Biochemist: The target is the ribonuclease P protein component from Thermodesulforhabdus norvegica: MDKAISEKRQYRFRPYERLRRRSEFELVRKEGSRFKGKTFILNYMESGNSFHRLGIIVPGKYYRKAVQRNRIKRCVREWFRTHKHDLKTPGKDLVVVALPGRQDFSCKSVMKELSDLCRRAGLMNWEG

The starting binder is a nanobody, numbered sequentially along its chain: DVQLVESGGGLVQAGGSLRLSCAASGFTVGNSNMYWGRQAPGKGREWVSGIEGNDGNTAYASSVKGRFTISRDNAKNTLYLQMNNLKPEDTALYYCVKDPYDVSTGGYSSSGKYYWGQGTQVTVSS

Computed backbone of the complex, before any changes:
Amino acid sequence: MDKAISEKRQYRFRPYERLRRRSEFELVRKEGSRFKGKTFILNYMESGNSFHRLGIIVPGKYYRKAVQRNRIKRCVREWFRTHKHDLKTPGKDLVVVALPGRQDFSCKSVMKELSDLCRRAGLMNWEG
Amino acid sequence: DVQLVESGGGLVQAGGSLRLSCAASGFTVGNSNMYWGRQAPGKGREWVSGIEGNDGNTAYASSVKGRFTISRDNAKNTLYLQMNNLKPEDTALYYCVKDPYDVSTGGYSSSGKYYWGQGTQVTVSS
């Protein structure tokens, strides 16, 4: 009996989908493509994997309260978890960097900006 | 009011070329992120190419890179797609698309919507 696949499991944010090392973040930021939005920068590069990976940077100098930083990170992770299957193949390493000035901390607004950035980058098709 | 009118589609044999035009009104093409999208029968809307407002940086889907060139003429307020070495799989209804983000003001339009033209048909025979 194969327990590895379920519809709920395909929307998980797995440990292997996470960029963890400083060198991985630096490689994507130095060698990847960069798209600047209102309150986020999207950096990405092809990774050679069949799956996408995500790294998140929310600088303390821009968001002094831990609750703000954690809220932004949670929304970015939720966006990735629910939209990673809409990203084009082959797999990409994504580094999302928060910029100062965000007033609306709702996940709806975070997810809209991230999806718009991916469309500018040619990583997603349009919904509808 | 934003209007986008595509033209230049038609029937062409594989290996041939076409140049699509998108006449824009109600906004300045050079201040907007602009795209070409396409939709083959029974398929979803595919992103083909984009050009960023102001800076003019371009990007292409892997399936068309090296064959298609997006450009714009700000004096004519017109977006173009030069399509070379066309293949049967390029057959689709091609749309001009405007991003709701205005690069000159740094803000979104009140609607927040992408604007789409009516499309121009490209048919590539084998």
């Amino acid at each position: 009996m194969d327990k590895a696949i379920s519809e709920k499991r395909q929307y998980r944010f797995r440990p292997y989908e996470r960029l963890r090392r400083r060198s991985e973040f630096e490689l994507v930021r130095k060698e990847g493509s960069r798209f600047k939005g209102k309150t986020f920068i999207l950096n990405y590069m092809e990774s050679g994997n069949s799956f996408h990976r995500l790294g998140i940077i929310v600088p303390g100098k821009y968001y002094r309260k831990a609750v703000q930083r954690n809220r932004i990170k949670r929304c970015v992770r939720e966006w990735f978890r629910t939209h990673k299957h809409d990203l084009k193949t082959p797999g990409k390493d994504l580094v999302v960097v928060a910029l100062p000035g965000r007033q609306d901390f709702s996940c709806k607004s975070v997810m809209k900006e991230l999806s718009d950035l991916c469309r500018r980058a040619g990583l997603m098709n349009w919904e509808g | 009011d934003v209007q986008l009118v595509e033209s230049g589609g038609g029937l062409v044999q594989a290996g041939g070329s076409l140049r699509l035009s998108c006449a824009a009104s109600g906004f300045t093409v050079g201040n907007s992120n602009m795209y070409w999208g396409r939709q083959a029968p029974g398929k979803g809307r595919e992103w083909v190419s984009g050009i960023e407002g102001n800076d003019g940086n371009t990007a292409y889907a892997s399936s068309v890179k090296g064959r298609f060139t997006i450009s714009r003429d700000n004096a004519k307020n017109t977006l173009y797609l030069q399509m070379n070495n066309l293949k049967p799989e390029d057959t689709a209804l091609y749309y001009c698309v405007k991003d709701p983000y205005d690069v000159s003001t740094g803000g979104y339009s009140s609607s927040g919507k992408y604007y789409w033209g009516q499309g121009t048909q490209v048919t590539v025979s084998s």

All structures and outcomes here are a model's predictions, unverified by measurement.

The first mutant is E52N in the binder's CDR2 with D99S in CDR3, E52→N + D99→S. How does it fare?

Structural biologist: It scores below the starting design, which we keep. Both changes remove a negative charge, which might matter against a target rich in lysine and arginine. But the model cannot place either binder reliably, so no contacts explain the result.

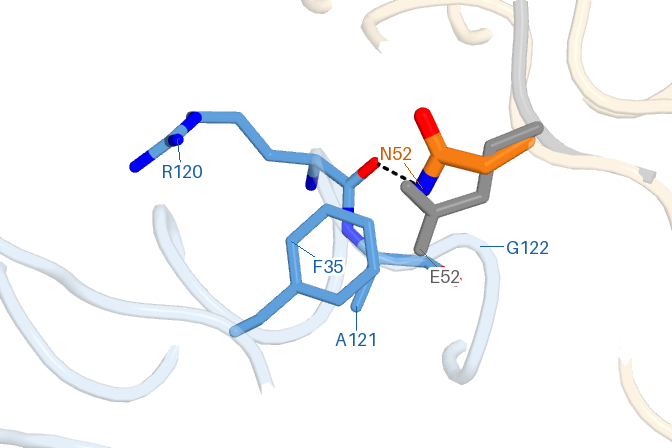
E52→N near target F35, R120, A121 and G122, with the old binder overlaid on the new pose; old side chains are gray, new ones orange and target residues blue. Each close-up shows one of several predicted models, with close polar atoms joined by dashes; the text counts only contacts that most of the models share.

Biochemist: What about E52→S alone?

Structural biologist: That is computed to be favorable and becomes the best design so far. The binder now has a defined position, with S52 grazing R34 on a target strand. So light a contact explains little, but a small side chain may fit where glutamate did not.

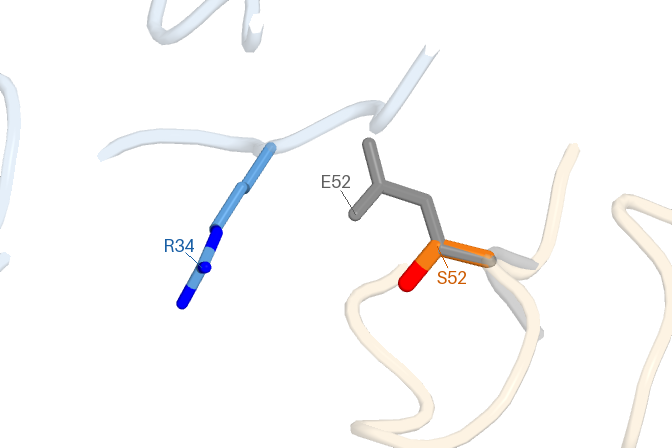
E52→S beside target R34, with the old binder overlaid on the new pose.

Biochemist: Keeping S52, what does Y101→K do in CDR3?

Structural biologist: It gives a much poorer predicted binder, so Y101 stays. The tyrosine rests against target K38 and R120, and with lysine the placement becomes uncertain. An aromatic ring suits those long, positively charged side chains, whereas another positive charge probably repels them.

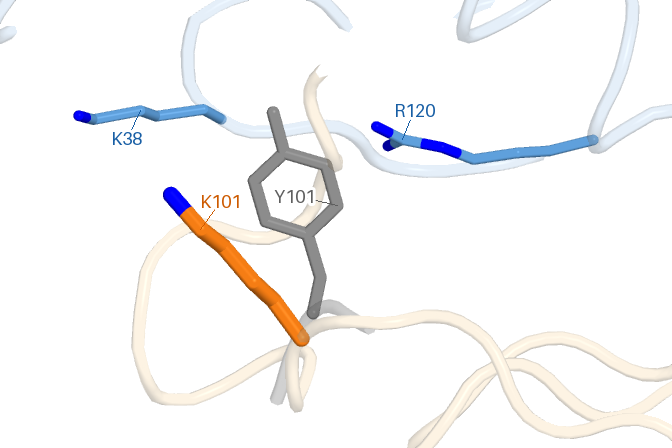
Y101→K near target K38 and R120, with the mutant overlaid on the earlier pose.

Biochemist: And Y35→F + Y114→W, in CDR1 and CDR3?

Structural biologist: This mutant scores above the best design so far, and both changes carry forward. The binder's F35 keeps the tyrosine's contacts with target F35, R120 and W126, without the hydroxyl. W114 still meets R120, and its larger ring also reaches W126. Either change could improve the fit, and this pair cannot tell us which.

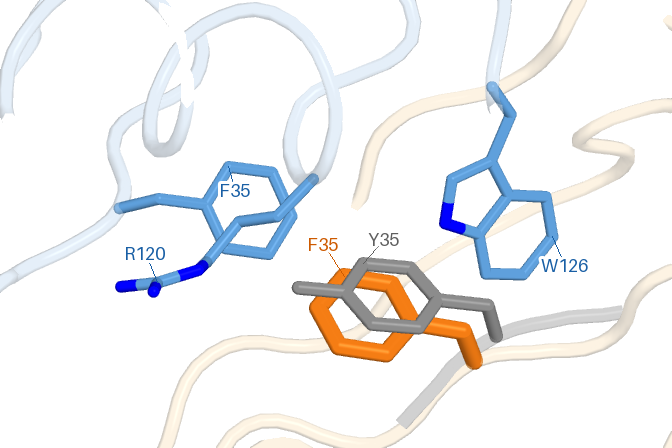
Y35→F with target F35, R120 and W126.

Biochemist: How about Y101→E + V103→W, both in CDR3?

Structural biologist: The pair is computed to be unfavorable and is dropped. Y101 lay along target K36, G37 and K38, hydrogen bonding to the G37 backbone. E101 instead forms a salt bridge with R120, while W103 leans on K36 and G37, where valine only brushed K36. Meanwhile binder N57 and T58 lose their hydrogen bonds to target R34 and S33. The gains apparently fail to cover the losses, though neither change can be blamed alone.

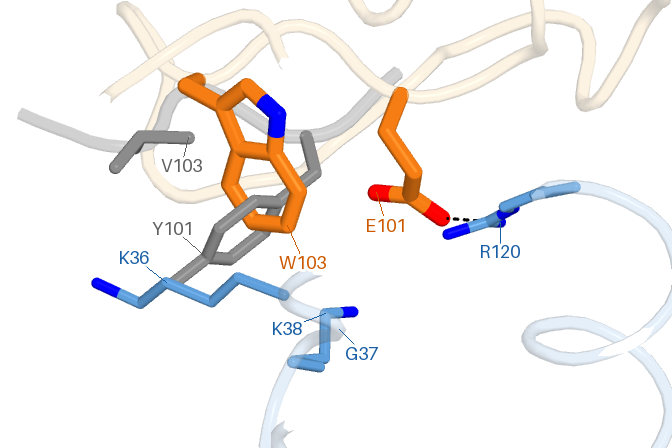
Y101→E + V103→W with target K36, G37, K38 and R120.

Biochemist: What happens with G106→E, further along that loop?

Structural biologist: It scores about level with the best design so far, so we keep glycine. G106 has no lasting contact, and the glutamate only skims target K36. The charges are complementary, but such a glancing encounter seems to add little.

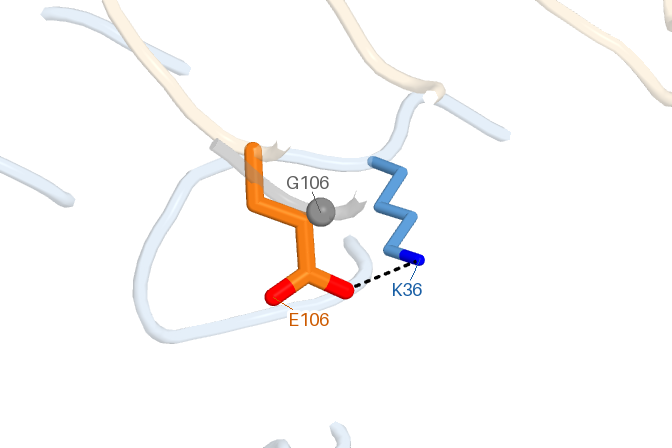
G106→E beside target K36.

Biochemist: And N33→M in CDR1?

Structural biologist: That mutant is far less likely to bind, by the model, and N33 stays. The asparagine sits against target F35 and hydrogen bonds to the K36 backbone. With methionine, no reliable arrangement emerges. The longer side chain lacks the amide for that bond and may also crowd the site.

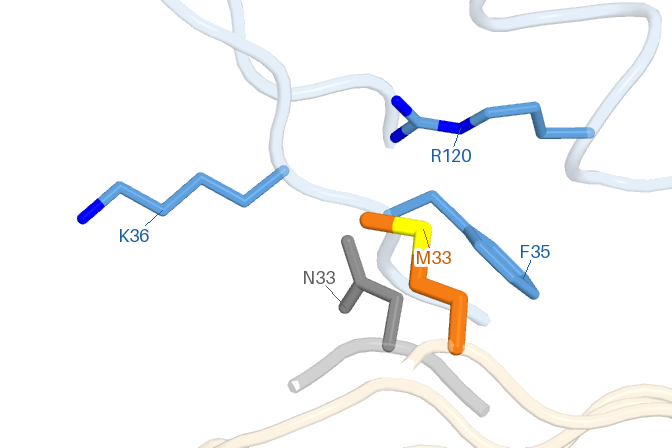
N33→M with target F35, K36 and R120.

Biochemist: What comes of F35→V + G50→M, in the binder's CDR1 and CDR2?

Structural biologist: It scores far below the best design so far and is discarded. The binder's F35 touched target F35, R120 and W126, while G50 just grazed target F35. The mutant has no dependable placement. Valine may leave a gap where the ring was, methionine may be too bulky for glycine's space, or both.

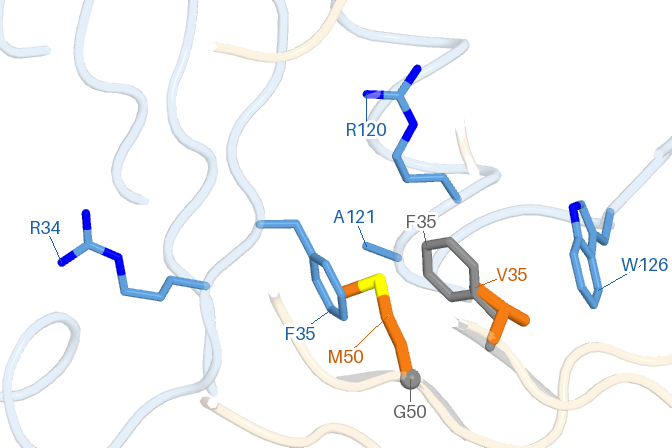
F35→V + G50→M near target R34, F35, R120, A121 and W126, with the mutant overlaid on the earlier pose.

Biochemist: Suppose we take W114→F?

Structural biologist: The change is computed to be roughly neutral, and tryptophan remains. Phenylalanine keeps the contact with target R120 but no longer reaches W126. That suggests the extra reach of W114 matters little here, and a smaller aromatic ring will serve.

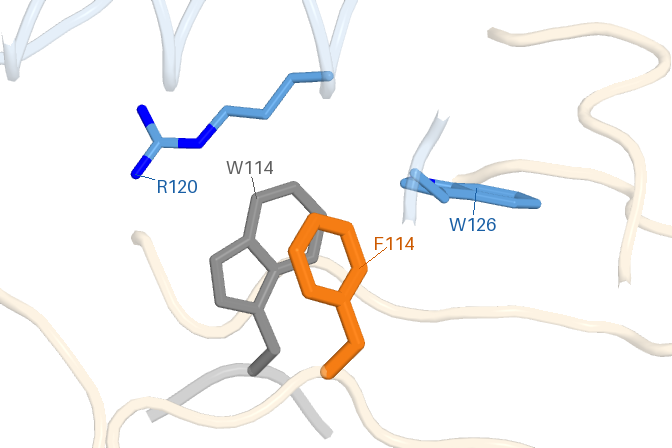
W114→F with target R120 and W126.

Biochemist: And I51→M in CDR2?

Structural biologist: It is about as good a predicted binder as before, so I51 stays. Both hydrophobic side chains make only marginal contact with target F35, and exchanging them seems to leave the interface much as it was.

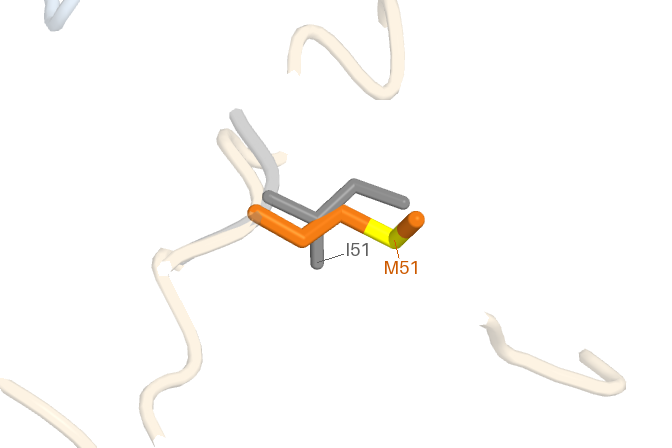
I51→M, with no target residue close enough to be drawn.

Biochemist: What about A59→L in CDR2 together with G106→E?

Structural biologist: A59→L + G106→E is a better predicted binder, and both changes are kept. Alanine touched target F35, and leucine extends that hydrophobic contact to A121. E106 brushes target K38. Binder N54 gains contact with K36, including a hydrogen bond to its backbone, while N57 and T58 lose hold of target S33 and Y101 loses its bond to G37. Since G106→E alone made little difference, leucine is the likelier contributor, although the two may cooperate.

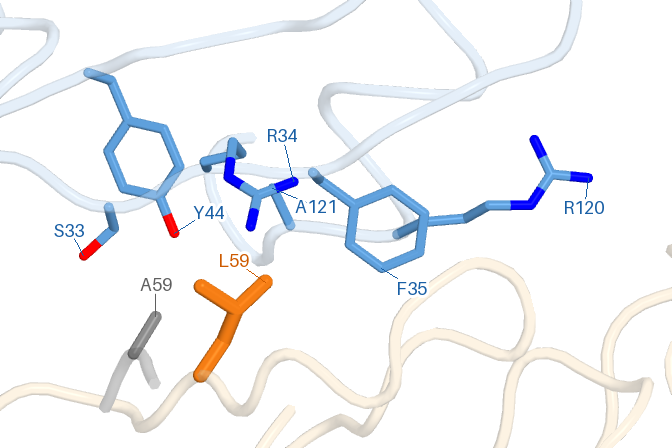
A59→L with target S33, R34, F35, Y44, R120 and A121.

Biochemist: Building on that, what does G107→T do in CDR3?

Structural biologist: It is more likely to bind, by the model, and becomes the best design so far. Neither glycine nor threonine contacts the target consistently. Elsewhere, Y101 settles against target R120, while N54 leaves K36 and L59 leaves A121. Threonine may restrict the loop to a useful shape, but the contacts do not establish that.

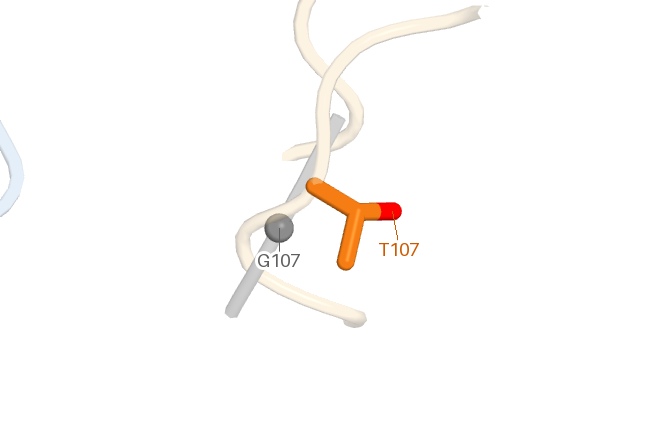
G107→T, with no target residue near enough to be drawn.

Biochemist: What if the binder's position 35 returns to tyrosine, F35→Y?

Structural biologist: The reversal is computed to be unfavorable, so phenylalanine stays. Both rings touch target R120 and W126, but the binder shifts. Its framework residues R45, E46 and W47 gain contacts with target W126, N125 and K88, respectively. W47 also loses A121 and its hydrogen bond to the R120 backbone, and N33 loses target F35. The hydroxyl seems to fit poorly, which suggests that removing it helped in the earlier pair.

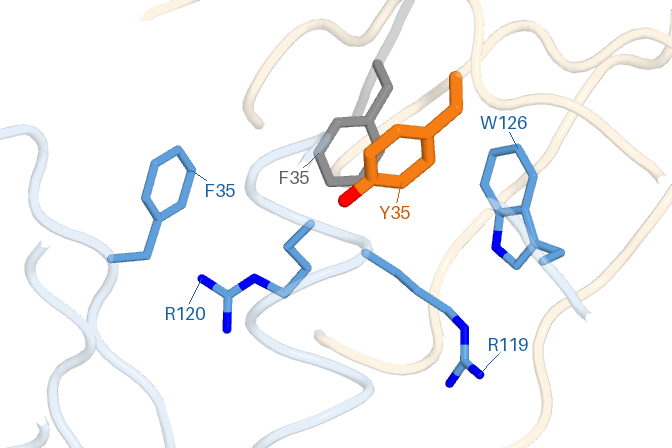
F35→Y with target F35, R119, R120 and W126.

Biochemist: How does Y108→M in CDR3 compare?

Structural biologist: It scores below the best design so far and is set aside. Y108 hydrogen bonds to D116 and R120 on a target helix, whereas methionine has no hydroxyl and merely grazes R120. Binder S52 also loses contact with target F35, and Y101 with R120. The tyrosine's bonds probably help hold CDR3 in place.

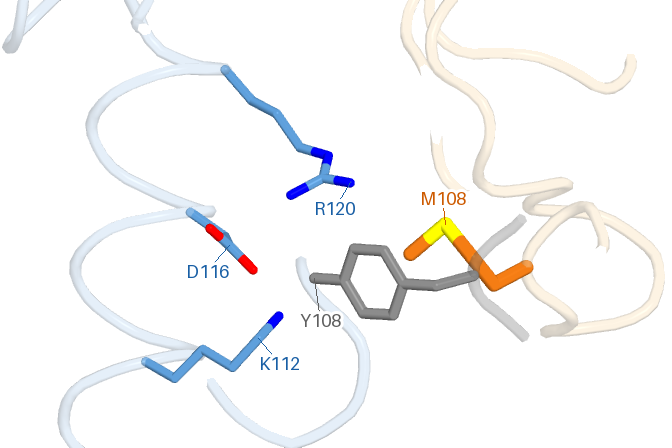
Y108→M with target K112, D116 and R120.

Biochemist: And the binder changes F35→K + Y101→F?

Structural biologist: They make a much poorer predicted binder, and neither is kept. Both original rings touched target R120, with F35 also meeting W126, and the model now finds no convincing position for the binder. Lysine beside R120 is the natural suspect, since it replaces a hydrophobic ring with a like charge, but losing the Y101 hydroxyl could contribute.

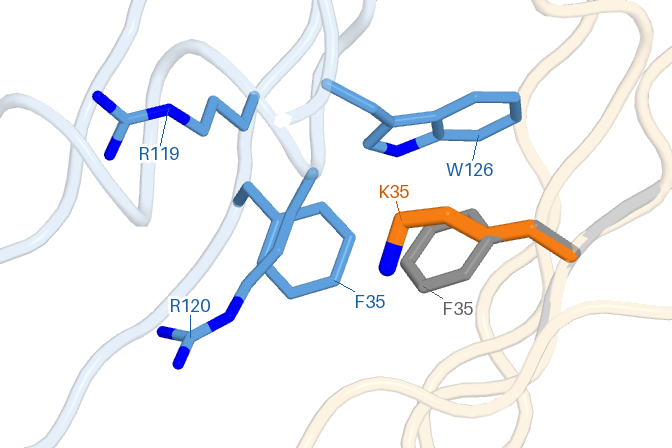
F35→K near target F35, R119, R120 and W126, with the mutant overlaid on the earlier pose.

Biochemist: What about the opposite charge there, F35→D?

Structural biologist: That is computed to be strongly unfavorable, and F35 remains. The binder adopts a different orientation, in which aspartate loses the ring's contact with target R120. It forms a salt bridge with K112 and touches and hydrogen bonds to W126, but also lies near the like-charged D116. Together, the mutants at this position suggest it needs a nonpolar ring.

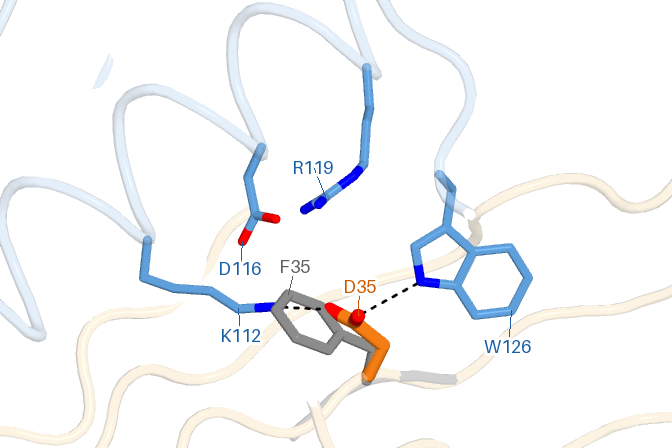
F35→D with target K112, D116, R119 and W126, with the old binder overlaid on the new pose.

Biochemist: And Y108→K?

Structural biologist: It is less likely to bind, by the model, so tyrosine stays. Lysine might in principle pair with target D116, but it makes no stable contact. The hydrogen bonds to D116 and R120 disappear, and Y101 again loses R120. As with methionine, a flexible chain seems unable to replace a hydroxyl held on a rigid ring.

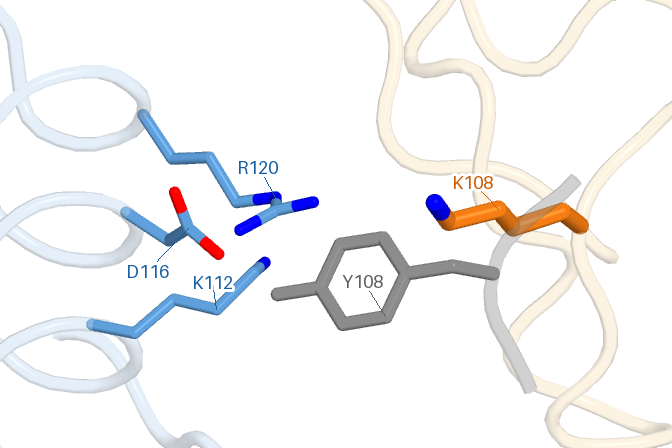
Y108→K with target K112, D116 and R120.

Biochemist: Which design comes out best overall?

Structural biologist: The one carrying Y35→F + E52→S + A59→L + G106→E + G107→T + Y114→W. It is a far better predicted binder than the start, and the model is confident of its interface. Its sequence is: DVQLVESGGGLVQAGGSLRLSCAASGFTVGNSNMFWGRQAPGKGREWVSGISGNDGNTLYASSVKGRFTISRDNAKNTLYLQMNNLKPEDTALYYCVKDPYDVSTETYSSSGKWYWGQGTQVTVSS

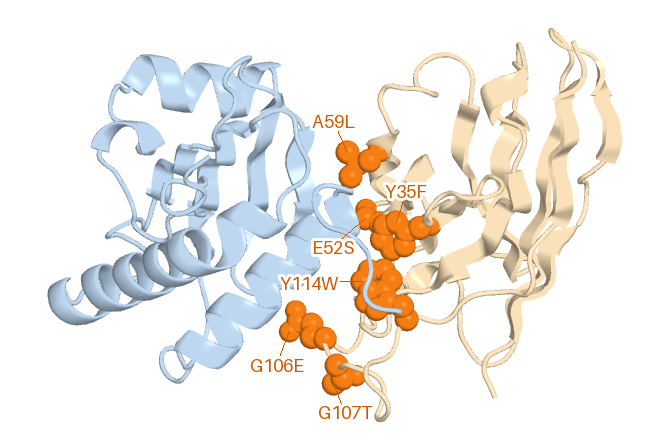
The whole final complex, with the target pale blue, the binder pale orange and side chains that differ from the start as orange spheres.

Biochemist: So what does this target want from a binder?

Structural biologist: The predictions favor a binder that surrounds target R120 and covers the exposed rings of target W126 and F35. At R120, binder F35 and Y101 supply aromatic contacts, D99 forms a salt bridge, and Y108 hydrogen bonds to both it and D116. Framework W47 bonds to the R120 backbone and lies against A121, G122 and W126. Binder F35, V97, W114 and W116 complete the hydrophobic cover over W126.

On the target strand, F35 is met by binder N33, S52 and L59, while N57 hydrogen bonds to the R34 backbone. Compact polar side chains are favored at 33 and 52, and leucine appears to suit 59. In CDR3, E106 rests against target K38, threonine is preferred to glycine at 107, and position 114 tolerates phenylalanine as well as tryptophan.

The predictions argue against a hydroxyl or charge at binder position 35, methionine at 33, lysine at 101, and replacing Y108 with a flexible chain. Despite the target's many positive charges, a new salt bridge is not enough in itself: the mutants that gained one at the expense of an aromatic ring, at 35 or 101, are poorer predicted binders.